The target was the glutaredoxin domain of human Glutaredoxin-3.

Target sequence: ERLKVLTNKASVMLFMKGNKQEAKCGFSKQILEILNSTGVEYETFDILEDEEVRQGLKAYSNWPTYPQLYVKGELVGGLDIVKELKENGELLPILRGEN

Starting minibinder sequence: PKAPDKKALEIVLEKRSIVFSILATLDDMDDVLYEKGENEELAIVYNLRIIFTKIFRKYLRMEKIIRKKMQ

The predicted pose of the binder on its target:
């Protein structure tokens, strides 16, 4: 259905507050900075523009906050997990779907 | 691994649900504080989200462990 379609819209799909040009929270801003530093292609969805998606994804993923990063339709996590993956050298393999 | 495992899972799920609600509320507060430029309060919410995210992830791990034992 719609949430499954949106989470699979791109190989790397970021649900965030705002867009690539203007993050509207500090957490979303930081995850954009991390993703941009990797050079990988990704698409974003601004959940502030769609309350149904905003509330629905919390239940869909069992993850209560934004941002939420999906790779190949599977939740990787939010900012804390992405920071950990970067620190461990695991972020790029996961973004490329190599894990 | 019968009634004790089932009771342990119930307790963990209840705690997870509470922490989920706390995080969802902090996430909602973040919108309002960010829009208004309330930087002192934003820093507090930021730290609380970090703390409660660690707690939430702990309960997710505990849930996984208990469910595996029940298999």
């Amino acid at each position: 259905e719609r949430l499954k379609v949106l989470t699979n819209k791109a190989s790397v799909m970021l649900f965030m507050k705002g867009n690539k040009q203007e993050a509207k929270c500090g957490f979303s801003k930081q995850i954009l900075e991390i993703l941009n530093s990797t050079g990988v292609e990704y698409e974003t969805f601004d959940i502030l523009e769609d309350e149904e998606v905003r509330q629905g994804l919390k239940a869909y993923s069992n993850w209560p906050t934004y941002p939420q990063l999906y790779v190949k339709g599977e939740l990787v996590g939010g900012l804390d997990i992405v920071k950990e993956l970067k620190e461990n050298g695991e972020l790029l393999p996961i973004l490329r779907g190599e894990n | 691994p019968k009634a004790p495992d089932k009771k342990a899972l119930e307790i963990v799920l209840e705690k997870r649900s509470i922490v989920f609600s706390i995080l969802a509320t902090l996430d909602d507060m973040d919108d309002v504080l960010y829009e208004k430029g309330e930087n002192e309060e934003l820093a507090i919410v930021y730290n609380l989200r970090i703390i409660f995210t660690k707690i939430f992830r702990k309960y997710l791990r505990m849930e996984k462990i208990i469910r595996k034992k029940m298999q």

Every structure and every effect on binding reported here came from computation, not experiment.

Predicted affinity after Phe20→Leu and Tyr46→Met stood far below that of the starting design. In the binder's first helix, Phe20 had rested against target Lys58, Asn62, Trp63 and Pro64, whereas leucine reached only Pro64. In the second helix, Met46 kept the contact with target Phe27 and added Gly26, but lacked tyrosine's hydrogen bond to Lys83. Losing the broad aromatic face at position 20 was a plausible cause, although the mutations were not separated.

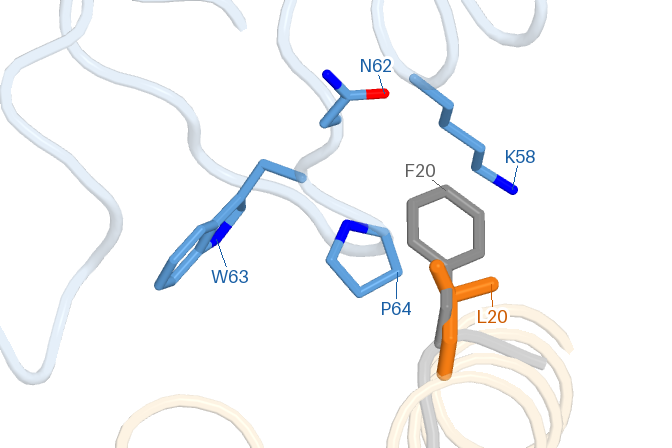
Binder Phe20→Leu, with the old side chain in gray, the new one in orange, and target Lys58, Asn62, Trp63 and Pro64 in blue. In every panel, a dashed line is a polar contact in that particular model; the text counts only contacts that most of the models share.

Leu23→Gln and Tyr34→Met in the binder produced looser predicted binding than the starting design. Both first-helix positions kept their target neighbors, Pro64 and Thr65 for residue 23 and Lys24 and Cys25 for residue 34, so the contacts alone did not explain the decline. Burying a polar amide where leucine had sat may have been costly.

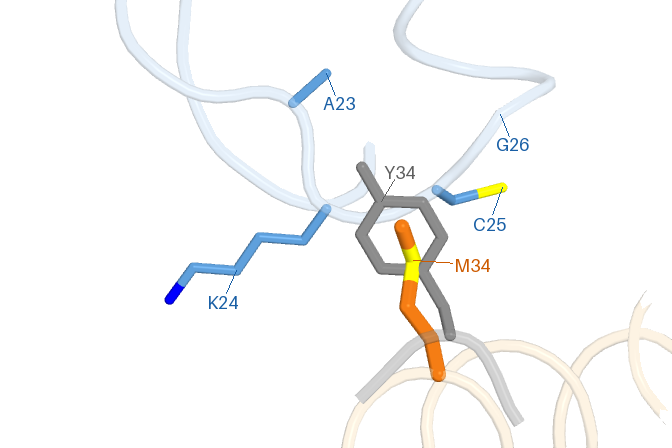
Binder Tyr34→Met beside target Ala23, Lys24, Cys25 and Gly26.

Tyr34→Gln had essentially no effect on modelled binding. The tyrosine ring had lain against the target loop at Lys24 and Cys25, while glutamine only grazed Lys24. The ring's contact therefore seemed to contribute little, and the starting design was retained.

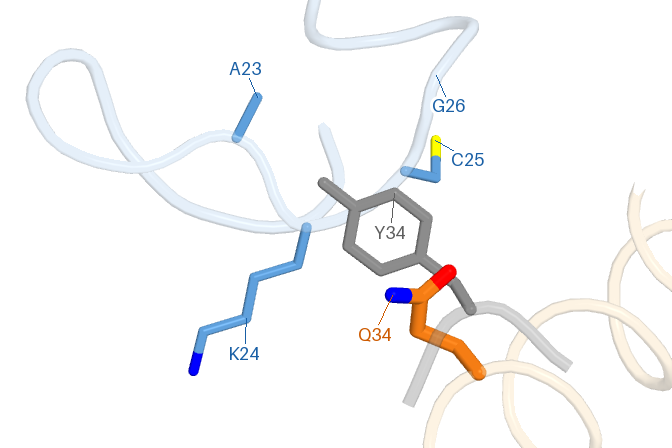
Binder Tyr34→Gln next to the target stretch from Ala23 to Gly26.

Carrying Asp30→Glu and Tyr34→Asn, the binder was predicted to bind much like the starting design. Asp30, in the first helix, had only skirted the target, but the longer glutamate formed a salt bridge with Lys17 and touched Cys25. Asn34 replaced the ring's packing with a hydrogen bond to the backbone of target Lys24. These new polar contacts brought no net benefit, perhaps because they barely repaid the cost of displacing water.

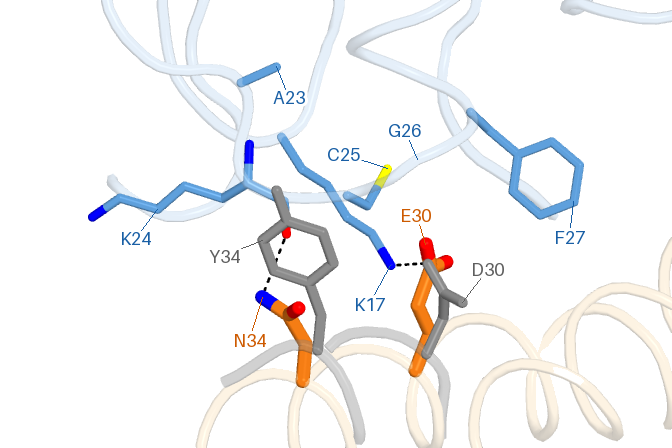
Binder Asp30→Glu and Tyr34→Asn with target Lys17 and Ala23 through Phe27.

Computed affinity after Tyr34→Ser stood about level with that of the starting design. The small serine gave up the packing against target Lys24 and Cys25 and merely brushed Lys24. As with glutamine, this suggested that binder position 34 did not need a large side chain.

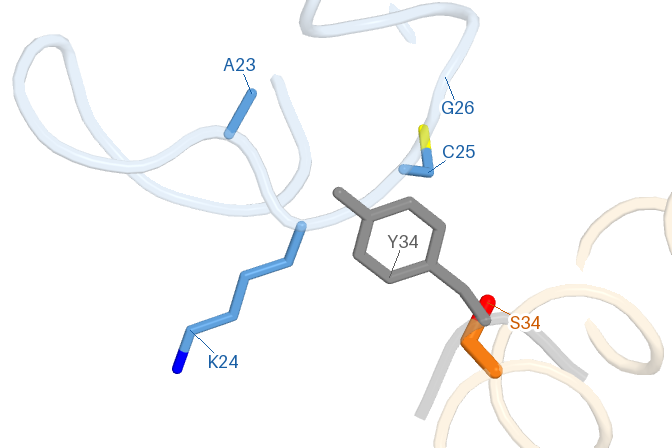
Binder Tyr34→Ser near target Lys24, Cys25 and their neighbors.

Asp28→Trp in the binder probably produced looser predicted binding than the starting design. From the first helix, Asp28 had formed salt bridges with Arg54 and Lys58 on a target helix, whereas tryptophan made only glancing contact with Arg54. A bulky neutral ring appeared to be a poor substitute for a carboxylate at this positively charged patch, and the aspartate stayed.

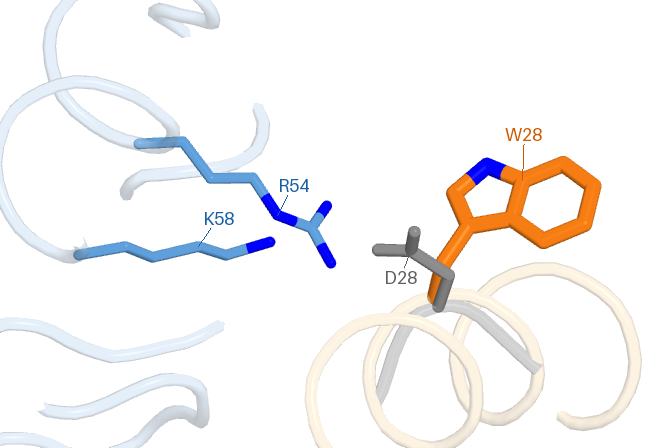
Binder Asp28→Trp with target Arg54 and Lys58.

Together, Pro1→Met, Asp5→Leu and Tyr34→Ile had no appreciable effect on computed binding. Binder positions 1, in the terminal loop, and 5, early in the first helix, made no lasting contact with the target before or after mutation. Ile34 still met target Cys25 but no longer Lys24, again consistent with a tolerant position. None of these mutations was kept.

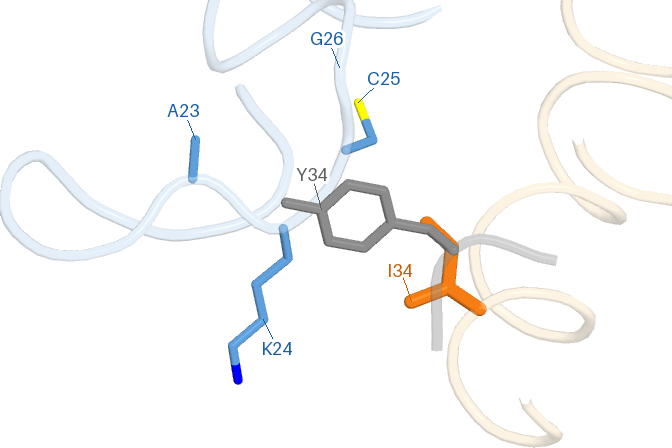
Binder Tyr34→Ile alongside target Ala23 through Gly26.

Carrying Arg57→Tyr, the binder was predicted to bind far worse than the starting design. Arg57, in the second helix, had lain against target Trp63 and Ile81 while forming salt bridges with Asp80 and Glu84. Tyrosine preserved that packing but not the charge pairing, and neighboring binder Phe56 lost touch with Trp63. This single mutation showed that the arginine mattered in the model, most likely because its charge complemented the target's acidic patch.

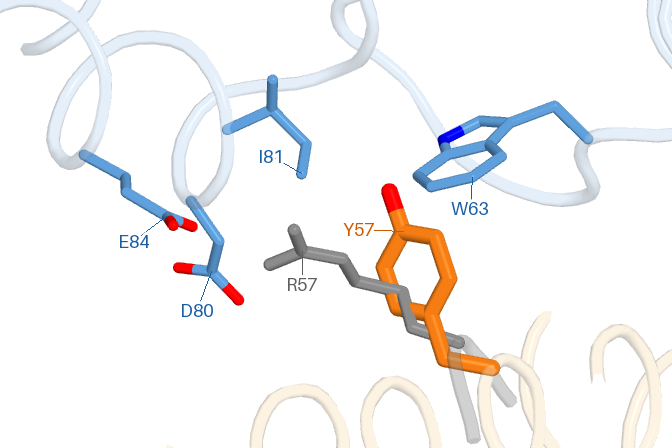
Binder Arg57→Tyr among target Trp63, Asp80, Ile81 and Glu84.

Predicted affinity after Arg49→Met stood above that of the starting design. In the second helix, Arg49 had hydrogen-bonded to target Thr65 and the backbone of Tyr66, but it had also held a positive charge close to target Lys17. Methionine gave up those bonds while staying packed against Phe27 and Thr65, and binder Asp30 gained a salt bridge to Lys17. That bridge had also appeared in variants that did not improve, so relief of charge repulsion seemed the likelier explanation. This variant became the best design so far.

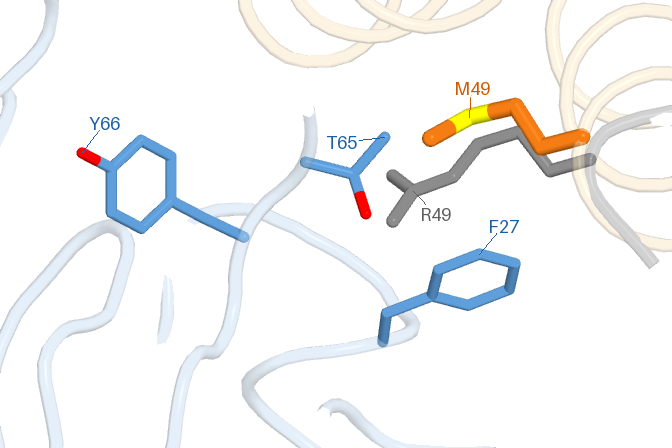
Binder Arg49→Met beside target Phe27, Thr65 and Tyr66.

Lys2→Ser and Ala24→Ser in the binder, when compared with the best design so far, produced tighter predicted binding. Position 2, in the terminal loop, had no stable target contact in either form. In the first helix, Ala24 had scarcely reached target Lys58 and Pro64, whereas serine hydrogen-bonded to Lys58, and binder Asp27 gained a salt bridge to the same lysine. The small hydroxyl may have helped position Lys58, though no variant tested it alone. Both mutations were carried forward with Met49.

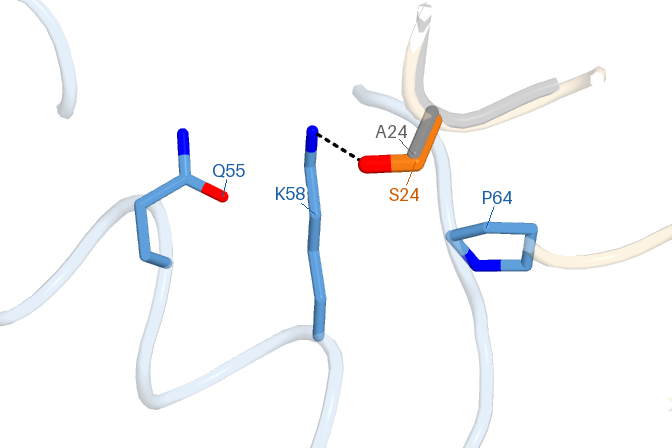
Binder Ala24→Ser with target Gln55, Lys58 and Pro64.

The combination of Asp30→Met and Arg57→Val was unfavorable for modelled binding relative to the best design so far. Met30 lost the salt bridge to target Lys17 and made only faint contacts. Val57 still touched target Ile81 but no longer reached Trp63, Asp80 or Glu84. The decline agreed with the earlier loss of Arg57, although either mutation could have contributed.

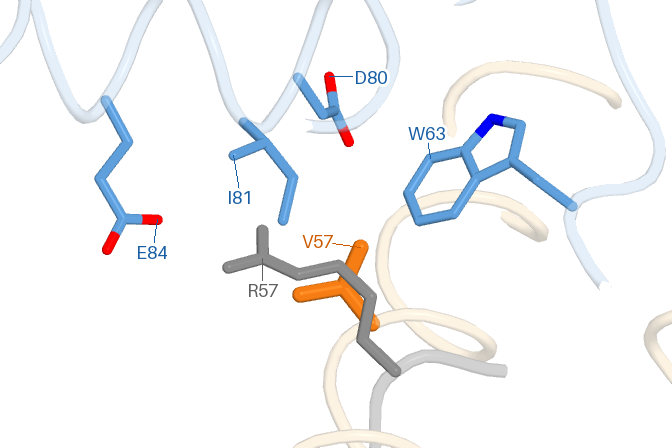
Binder Arg57→Val near target Trp63, Asp80, Ile81 and Glu84.

Carrying Asp27→Met, Tyr34→Glu and Arg57→Lys, the binder was expected to bind far worse than the best design so far. Asp27, in the first helix, had formed salt bridges with target Lys17, Arg54 and Lys58 and a hydrogen bond to the backbone of Tyr66. Methionine occupied the site without those interactions. Glu34 touched target Cys25 and bonded to the Gly26 backbone, while Lys57 kept target Trp63 and Asp80 but lost Ile81 and Glu84. Given the tolerance seen at position 34, the lost charge pairing at 27 and 57 was the more plausible cause.

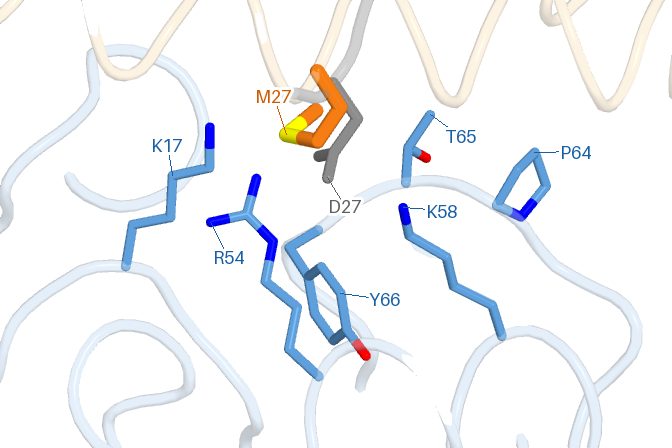
Binder Asp27→Met amid target Lys17, Arg54, Lys58 and Pro64 through Tyr66.

Modelled affinity after Asp27→Phe, Tyr46→Asp and Arg57→His stood far below that of the best design so far. The new phenylalanine lay against target Lys17, Thr65 and Tyr66 but offered no charge to the basic cluster. Asp46 retained contact with the target's Phe27 and lost Gly26. His57 kept the packing with target Trp63 and Ile81, with a hydrogen bond to Asp80 in place of arginine's salt bridges. Packing again seemed unable to replace charge pairing, though each mutation's share was unknown.

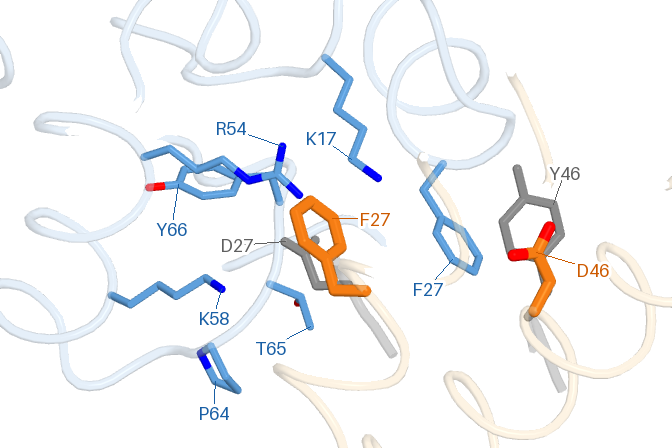
Binder Asp27→Phe and Tyr46→Asp with target residues including Lys17, Phe27, Arg54, Lys58 and Tyr66.

Leu23→Val and Asp27→Leu in the binder produced far looser predicted binding than the best design so far. Leu23 had nestled against target Pro64 and Thr65, a helical turn away from the charged network around binder Asp27. The variant could not be placed reliably on the target, so its contacts could not be read. Shortening one side chain and removing the other's charge may have undermined the center of the interface.

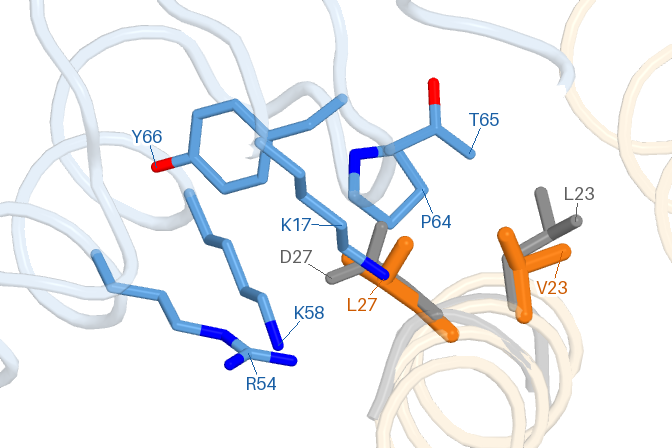
Binder Asp27→Leu and Leu23→Val with target Lys17, Arg54, Lys58 and Pro64 through Tyr66.

Arg16→Gln, Asp30→Gln and Tyr46→Asn together were slightly favorable for computed binding relative to the best design so far. In the first helix, Arg16 had hardly met target Asn62, whereas glutamine hydrogen-bonded to it. Gln30 exchanged the salt bridge to target Lys17 for a hydrogen bond and leaned on Cys25. Asn46 stayed against target Phe27 but gave up tyrosine's contacts with Gly26. The small gain could not be assigned to any one mutation, and all three were kept.

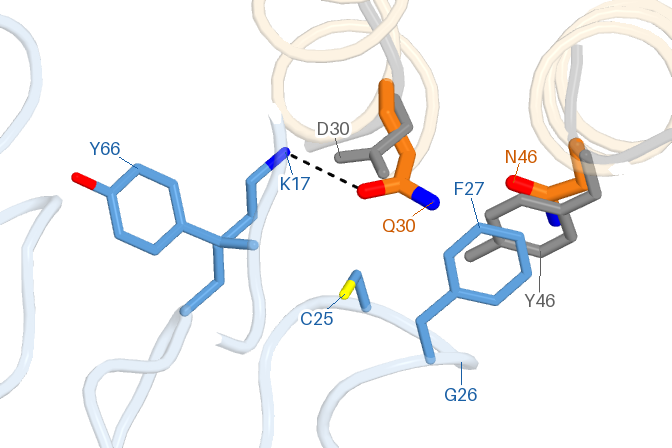
Binder Asp30→Gln and Tyr46→Asn beside target Lys17, Cys25, Gly26, Phe27 and Tyr66.

That variant was the best overall, combining Lys2→Ser, Arg16→Gln, Ala24→Ser, Asp30→Gln, Tyr46→Asn and Arg49→Met. Its interface was modelled with confidence, and its predicted binding was far better than that of the starting design.

Final sequence: PSAPDKKALEIVLEKQSIVFSILSTLDDMQDVLYEKGENEELAIVNNLMIIFTKIFRKYLRMEKIIRKKMQ

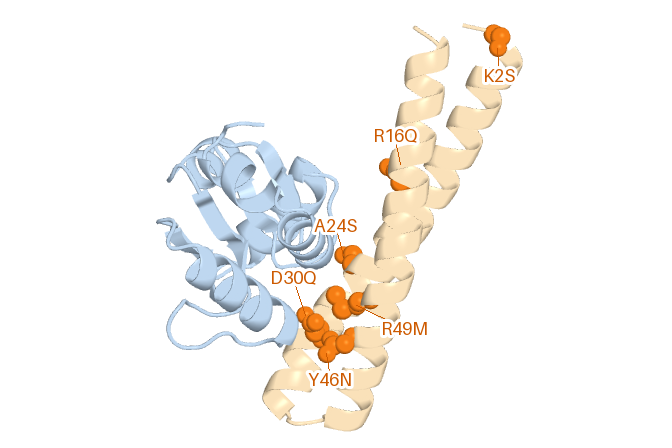
The whole final complex, with the target in pale blue, the binder in pale orange, and side chains that differ from the start as orange spheres.

Overall, the predictions favored a binder that matched the target's charged patches and covered the surface between them. Against target Lys17, Arg54 and Lys58, they favored acidic residues on the binder's first helix. Every variant lacking Asp27 fared far worse, though always alongside other mutations. Asp28 was probably useful, and Asp31 joined the same network but was never varied. Against target Asp80 and Glu84, they favored Arg57, which supplied both positive charge and packing. The target loop from Trp63 to Thr65 was covered by binder Phe20 and Leu23, whose aromatic and aliphatic side chains appeared worth keeping, together with the untested Thr53, Phe56 and Leu60.

At binder position 49, the predictions favored neutral, hydrophobic methionine over arginine, even at the price of hydrogen bonds. Polar Ser24 and Gln16, reaching target Lys58 and Asn62 respectively, belonged to favorable combinations. Binder position 34 tolerated varied side chains, and positions 30 and 46 accepted neutral amides. The predictions argued against putting a positive charge beside target Lys17, trading the salt bridges at binder positions 27, 57 and probably 28 for uncharged side chains, and, less certainly, making positions 20 and 23 smaller or more polar.